User: The target is the tellurium resistance protein TehB from Sulfurovum sp., possibly just one domain of it.

Target sequence: MAIEDKERWNTKYQNKQTPNLPTEIVKEYASFSSGKVALDVACGLGRHSKYLAKQGFKVDALDISSVAISKLQNIENITAIEVDFDTYTLQKEKYDLIVCTYYLERKIFSQMIDALKPNGILIMETFIQHAINEREPSNPLFMLHSGELESFFKKRCEILHIKEWIDSDYQGFKTMKTSMVARKKRE

Starting nanobody: QVQLQESGGGLVQAGGSLRLSCAASGTTVSDNPMGWYRQAPGKERELVAGIPSDDFTTYADSVKSRFTISRDNAKNTVYLQMNSLKPEDTAVYYCAAGRSPGSRDLYWGQGTQVTVSS

Predicted starting complex, target first:
């Protein structure tokens, strides 16, 4: 999440061109968390942070966009912080639940596992590269690929849910998506 | 400064094999996404094989099962083994290295020509 990403996302959030409802996977699996301390990675305008707060979670909501973070100030049970994940390090063993949706940064995958408490829950959902995708990726090498989440996370987590399916992006273009729920293994 | 030096291209008959090499300096192939792209005359450059992360490889459908990407971390080198070559594989092949995940910037090699004759 670089400085160029900050300016791009600030523009999108000013124009309200992002989804505002929690994803079904978060609604379905948030109750699998045994505790109520949560992290919303790349939270945007806070659709998941707000949902989780209503479910009784204390939520750290992290995003590079100052616009998004300013819109999350002064909300009970949400601590919104502008961060750049290129330089920011997640606190270890802090969270019972981590949500990371429609944001891909491979170098934080291990950090998210480290930031979970033992038996903590990670929920992810995002796009994957596939021939059916209607939009051409600008950097296909950097797209998430079929099977990649499971391959990485099964080393340190128990995979509770993994799915790949055809859907639409928020602008209506056909795209392949994936979702995963993982539980951090003990030691 | 990052430099990527491809080698191993050339002329080969259909059904033949070639192995491309990409020697990297100024970056570490084990720490960064690595890929092979190709560009045929009049076409856009396309990813044919990649290592987006240490334990994962990906391939374009048109080359799947025929091409294999691999790396040798000790030599800081990435390879593309190309088997059962077809005339439609004729292109300039480029090595690419990602600067970081999510970056739009790629480092590119100069390219090496692969020509597959019928």

All structures and effects here are computed predictions, with nothing measured in a lab.

Say we mutate F to I at position 56 of the binder, numbering sequentially along the chain. Gain, loss, or no real change in binding?

Model: A predicted loss. This CDR2 position trades an aromatic ring for a smaller, branched side chain. Neither version can be placed reliably on the target, so contacts cannot explain the drop. The starting nanobody remains our reference, the design each round builds on and is compared with.

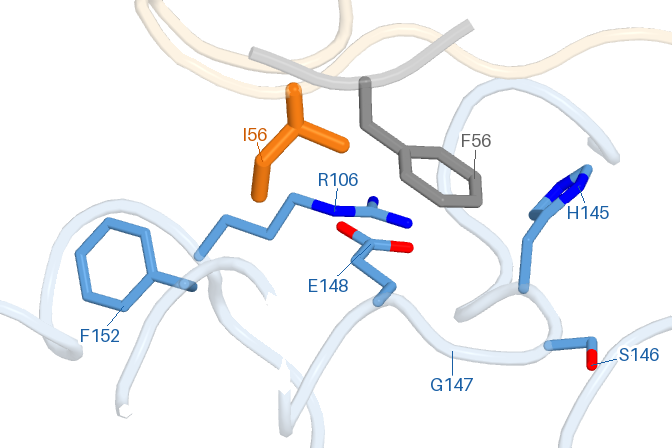
F to I at position 56, with the old side chain gray, the new one orange, and target residues including H145, G147 and E148 blue. Here and below, any dashes link polar atoms that lie close in one sampled model; the text follows the consensus of the predictions, so the two can differ.

User: Predict the consequence for target engagement of F to D at position 56 with G to H at position 102.

Model: Probably weaker engagement. CDR2 swaps a ring for a negative charge, while CDR3 gains a ring in place of flexible glycine. The binding geometry is still uncertain, and neither mutation can be singled out. Both are dropped.

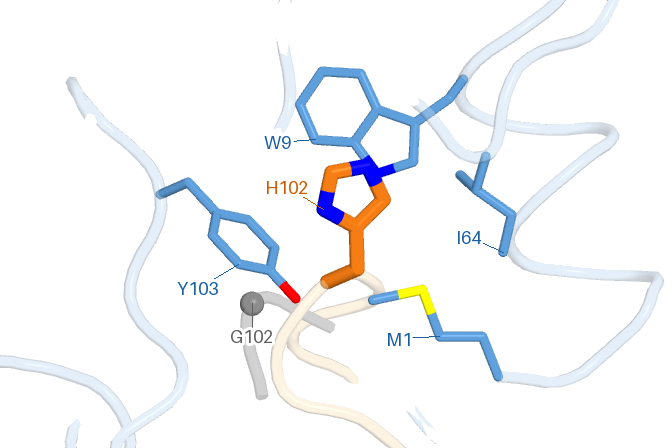
G to H at position 102 near target M1, W9, I64 and Y103, with the old binder laid onto the new pose.

User: How is binding affected by P to M at position 52?

Model: Negatively, by prediction. Methionine puts a long, flexible hydrophobic chain in place of a rigid CDR2 proline, but there is still no dependable pose to interpret. The reference is unchanged.

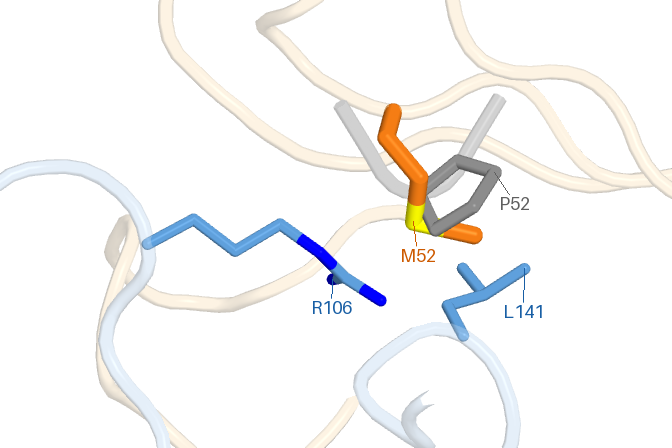
P to M at position 52 near target R106 and L141, with the old binder laid onto the new pose.

User: Is D to E at position 54 with G to R at position 102 favourable or unfavourable for binding?

Model: Favourable in the prediction, and the nanobody now has a credible pose. Binder R102 rests against target D5 and forms salt bridges with target D5 and D84, whereas binder E54 makes no consistent contact. A positive charge meeting an acidic patch is the likelier explanation, though the mutations are not tested separately. Both enter the reference.

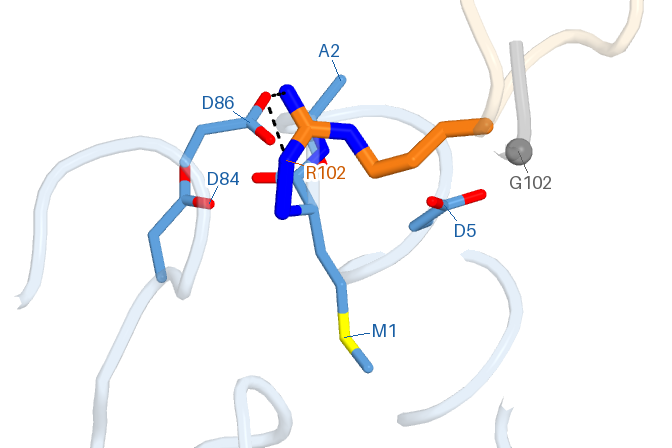
G to R at position 102, with target M1, D5, D84 and D86.

User: Does P to L at position 52 with T to I at position 58 cost us any binding?

Model: No, it gains predicted binding. Binder P52 touches only target H145, while L52 also reaches target R106 and L141. Nearby in CDR2, I58 gives up threonine's hydrogen bond to target H145 but still lies against it. Binder S53 and E54 now meet target F152, and E54 takes over the salt bridge to target K155 from binder D55. Broader nonpolar contact plausibly outweighs the lost hydrogen bond. The pair is carried forward.

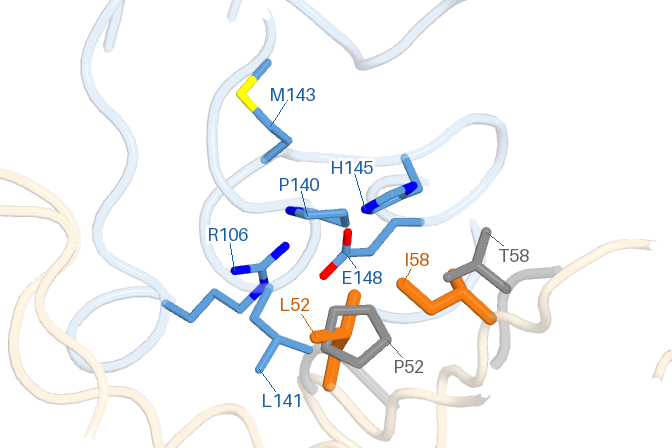
P to L at position 52 and T to I at position 58, with target R106, P140, L141 and H145.

User: Say we introduce G to N at position 35 and R to G at position 104. Gain, loss, or no real change?

Model: A large predicted loss. In the reference, G35 in CDR1 just grazes target L141, and R104 in CDR3 brushes target S138 and F142. The variant has no reliable pose. Asparagine might crowd a tight spot, or glycine might loosen CDR3, but such light contacts do not settle the cause. Neither is kept.

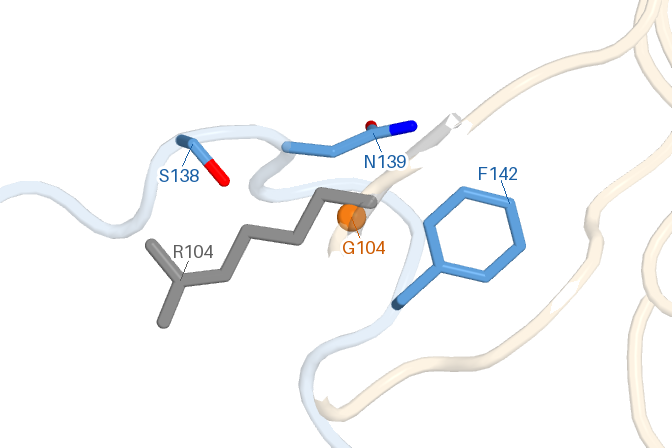
R to G at position 104, with target S138, N139 and F142.

User: What do you predict for engagement after G to P at position 35 and L to I at position 106?

Model: Probably much weaker engagement. Binder P35 presses on target L141, but binder P33 and L52 lose that residue, and binder L47 loses target P140. In CDR3, I106 keeps leucine's contact with target N139 but not with F142. New contacts, from binder P33 to target R106 and a backbone hydrogen bond from binder S103 to target N139, apparently cannot make up for the disturbed hydrophobic packing. The reference stands.

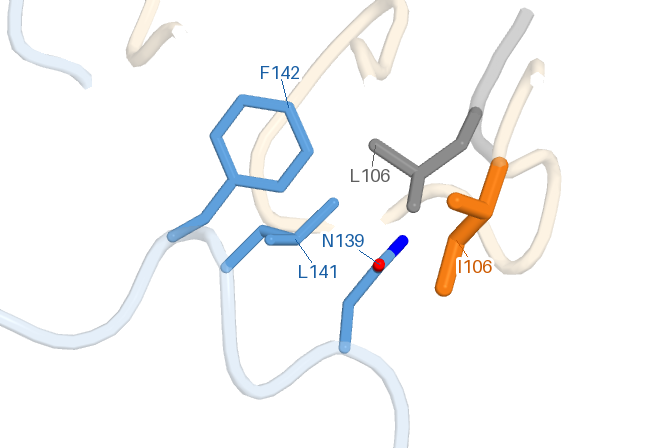
L to I at position 106, with target N139, L141 and F142.

User: How is binding affected by I to L at position 58 with R to Y at position 104?

Model: Negatively, as modelled. Binder L58 sits against target H145 as isoleucine does. Binder Y104 replaces arginine's glancing contacts with packing against target F142 and a backbone hydrogen bond to target N139. These look like gains, so the contacts do not explain the result. Both mutations are set aside.

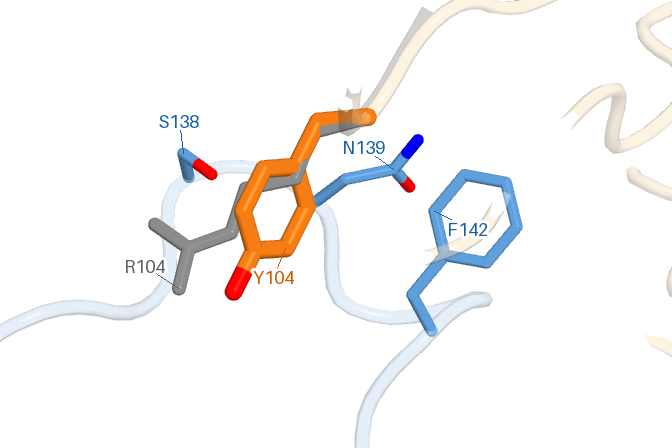
R to Y at position 104, with target S138, N139 and F142.

User: State whether L to F at position 52 with F to L at position 56 is favourable or unfavourable.

Model: Strongly unfavourable for predicted binding. In the reference, binder L52 contacts target R106, L141 and H145, while binder F56 covers target H145, G147, E148 and S151. Exchanging the two side chains leaves no trustworthy pose. Overall composition is identical, which suggests that shape at each site matters beyond hydrophobicity. We keep the reference.

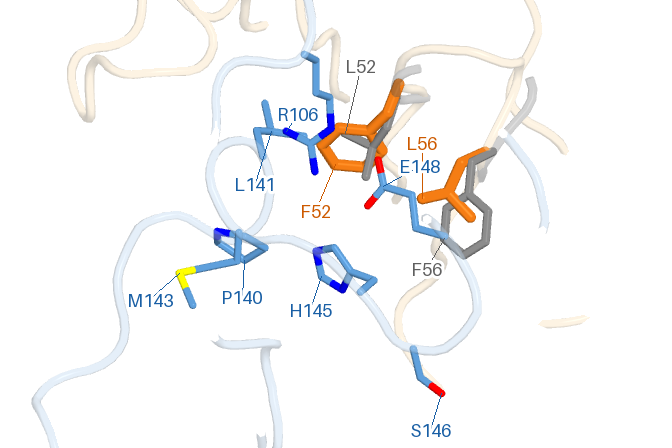
L to F at position 52 and F to L at position 56 near target R106, L141, H145 and E148, with the variant laid onto the earlier pose.

User: Does F to L at position 56 cost us anything on its own?

Model: Yes, predicted binding is lost, though less than with the double mutation. Binder L56 holds target H145 and E148 but no longer reaches G147 or S151. Binder S53 loses its hydrogen bond to target E148, and both S53 and E54 leave target F152. New salt bridges, from binder D55 to target K155 and binder R102 to target D63, do not compensate, nor does R102 touching target I64. The broad ring seems to help seat CDR2, and F56 stays.

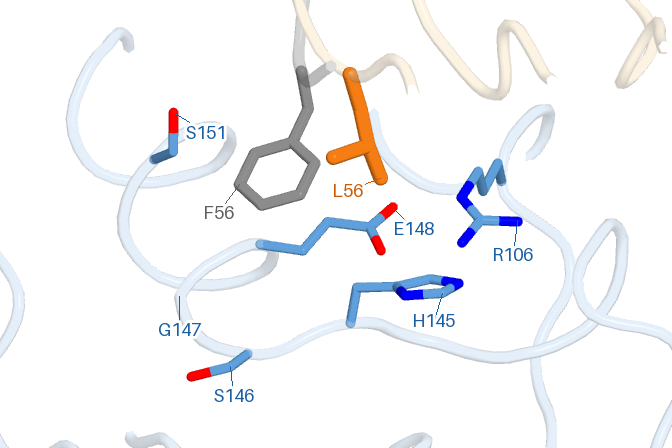
F to L at position 56, with target H145, G147, E148 and S151.

User: Say we engineer in F to N at position 56 and I to L at position 58. Gain, loss, or no real change?

Model: A computed loss. Binder N56 touches and hydrogen-bonds to target E148 but gives up the ring's contacts with target H145, G147 and S151. Binder L58 retains target H145. Binder S53 again loses its bond to target E148, and S53 and E54 lose target F152. A polar bond appears a poor substitute for the ring's coverage, although L58 may contribute. Neither is adopted.

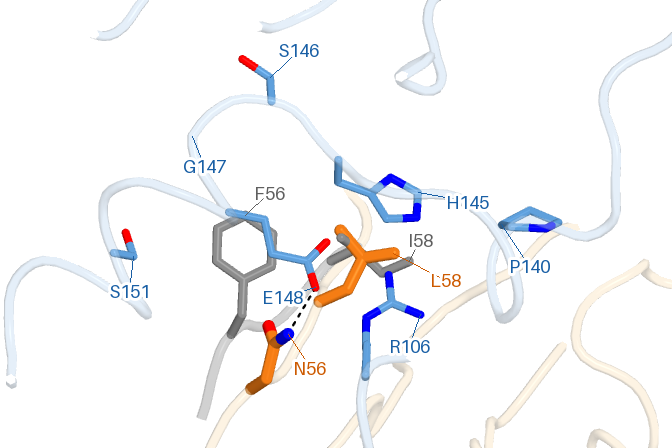
F to N at position 56 and I to L at position 58, with target P140, H145, E148 and S151.

User: Predict the consequence of G to P at position 50 with L to I at position 52.

Model: Probably far weaker engagement. In CDR2, P50 only skims target L141, as glycine does, plus target H145. Binder I52 keeps target R106 and H145 but trades hydrophobic L141 for charged E148. Binder L47 loses target P140, and binder S53 loses target E148 and F152, although binder D55 gains packing and a salt bridge with target K155. Proline's rigidity or isoleucine's branching near the backbone may spoil the fit. The reference holds.

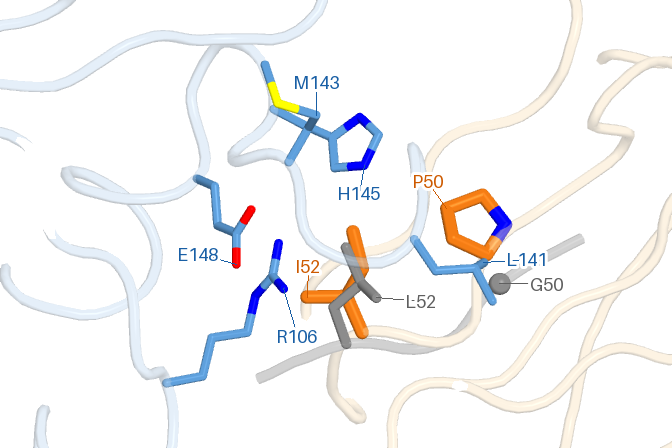
G to P at position 50 and L to I at position 52, with target R106, L141, H145 and E148.

User: How is binding affected by P to M at position 101?

Model: Positively, by prediction. In CDR3, P101 contacts target E105 and F142. Methionine keeps both and adds target L104, so its longer nonpolar chain probably fills hydrophobic space that proline cannot reach. M101 joins the reference.

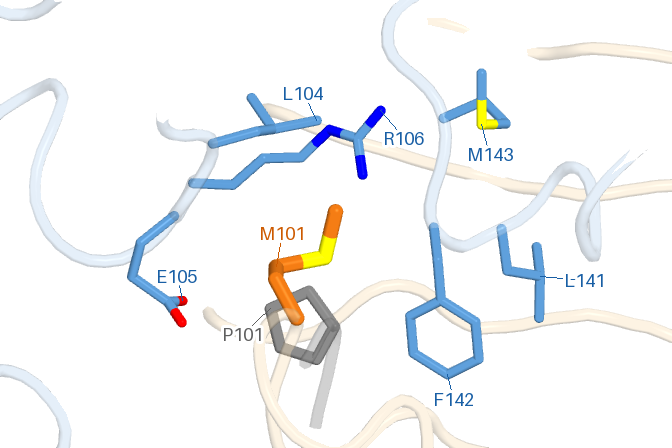
P to M at position 101, with target L104, E105 and F142.

User: Is L to R at position 52 with L to Y at position 106 favourable or unfavourable?

Model: Predicted to be very unfavourable. In the reference, binder L52 lies against target R106 and L141, and binder L106 against target F142. The variant cannot be placed with confidence. Arginine might be repelled by target R106, and tyrosine might be too bulky, but their effects cannot be separated. Both leucines stay.

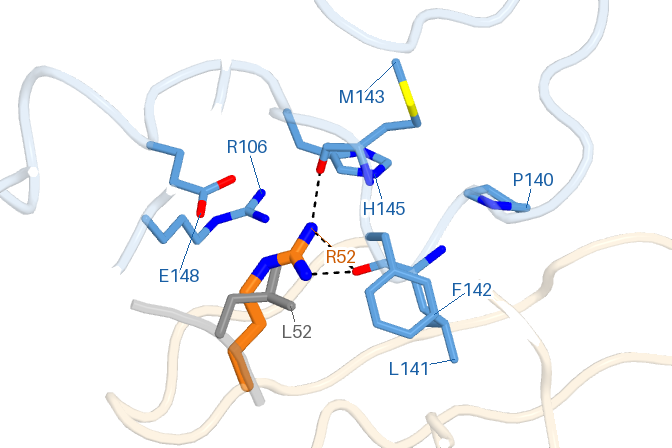
L to R at position 52, with target R106, L141 and H145.

User: Does I to T at position 58 with R to T at position 102 cost us anything?

Model: Yes, a great deal of predicted binding. Binder T58 regains its hydrogen bond to target H145 but lacks the contact I58 now makes with target P140. Binder T102 touches target M1, D5 and Y103 and hydrogen-bonds to D5, but forfeits arginine's salt bridges to target D84 and D86.

Binder L52 and R104 also lose target L141 and F142 respectively, and binder D105 approaches the like-charged target E4. Poorer packing and charge matching plausibly outweigh the added hydrogen bonds, including a backbone one between binder M101 and target E105. The reference is unchanged.

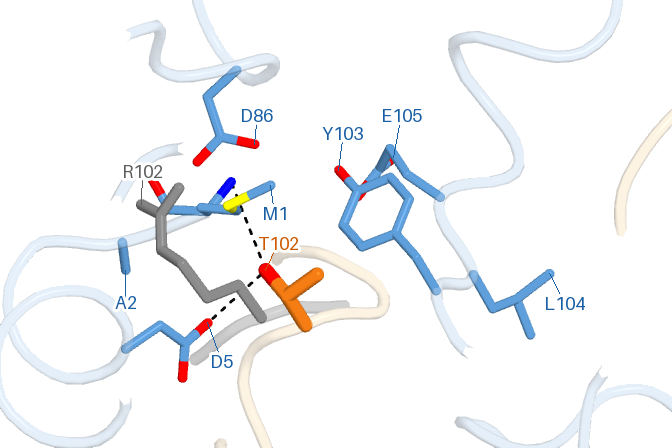
R to T at position 102, with target M1, D5, D86 and Y103.

User: Say we make D to W at position 31 and S to G at position 53. Gain, loss, or no real change?

Model: A predicted gain. In CDR1, D31 hardly reaches target K107, whereas W31 rests on it, perhaps because a broad ring suits lysine's hydrocarbon stem. Binder G53 eases away from target R106, which serine contacts. Binder D55 gains a salt bridge to target K155, while binder R102 loses those to target D84 and D86, so these seem dispensable. Either mutation could be responsible, and both are kept.

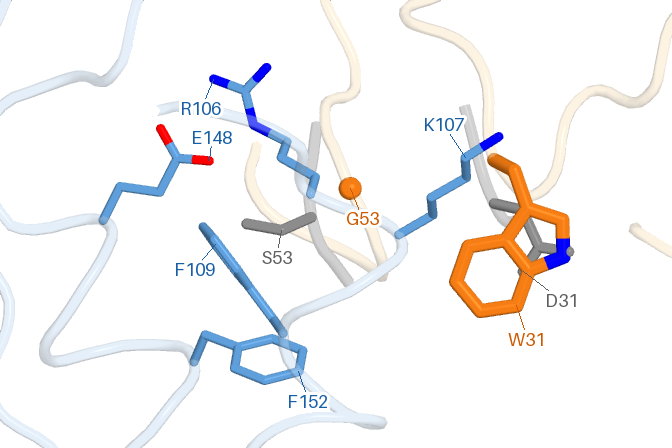
D to W at position 31 and S to G at position 53, with target R106, K107, E148 and F152.

User: Predict what G to L at position 50 does to engagement.

Model: It probably weakens it. Where glycine scarcely meets target L141, binder L50 packs against target P140 and L141, and binder L52 gains target H145. However, binder Y37 and L47 lose target L141, and binder P33 loses target F142. The added bulk seems to displace its neighbours' contacts. G50 stays.

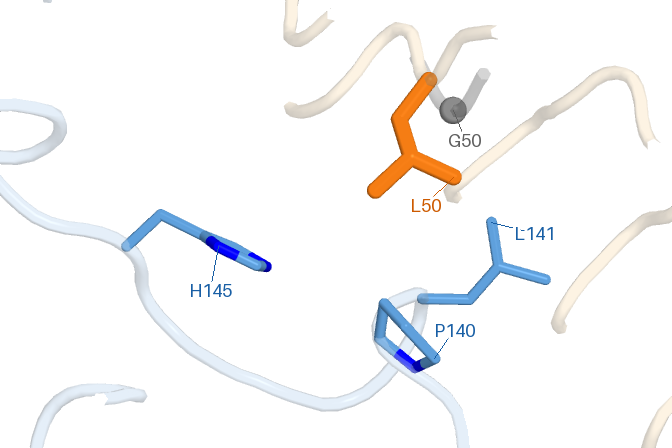
G to L at position 50, with target P140, L141 and H145.

User: Which design comes out best overall?

Model: The reference from the round that introduces W31 and G53, which also carries L52, E54, I58, M101 and R102. It is predicted to bind far better than the starting nanobody, with a confidently modelled interface.

Its sequence: QVQLQESGGGLVQAGGSLRLSCAASGTTVSWNPMGWYRQAPGKERELVAGILGEDFTIYADSVKSRFTISRDNAKNTVYLQMNSLKPEDTAVYYCAAGRSMRSRDLYWGQGTQVTVSS

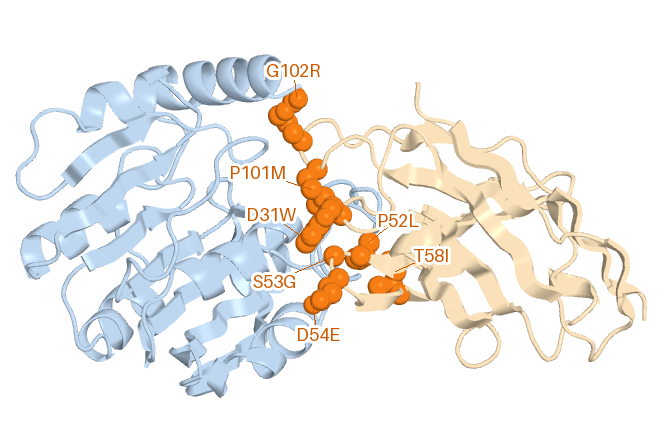
The whole final complex, with the target pale blue, the binder pale orange, and side chains that differ from the start as orange spheres.

User: What does this target want from a binder?

Model: The predictions favour a fitted hydrophobic surface around the target's P140, L141 and F142 loop. Binder P33, L52, I58 and L106 supply it with framework Y37 and L47, and the long M101 extends it to target L104. At its edge, binder Y37 and R104 hydrogen-bond to target N139 and S138 respectively.

They also favour an aromatic ring at binder position 56, across target H145, G147, E148 and S151. Less firmly, since no round isolates them, they support a large ring at 31 against target K107, acidic residues at 54 and 55 facing target K155, and arginine at 102 near target D5.

The changes to avoid are smaller or polar side chains at binder position 56 and added bulk at G50. Replacing binder G35, L52, I58, R104 or L106 also fares badly, though only in paired mutations. A new contact is generally not expected to help if it costs the existing packing around target L141 and F142.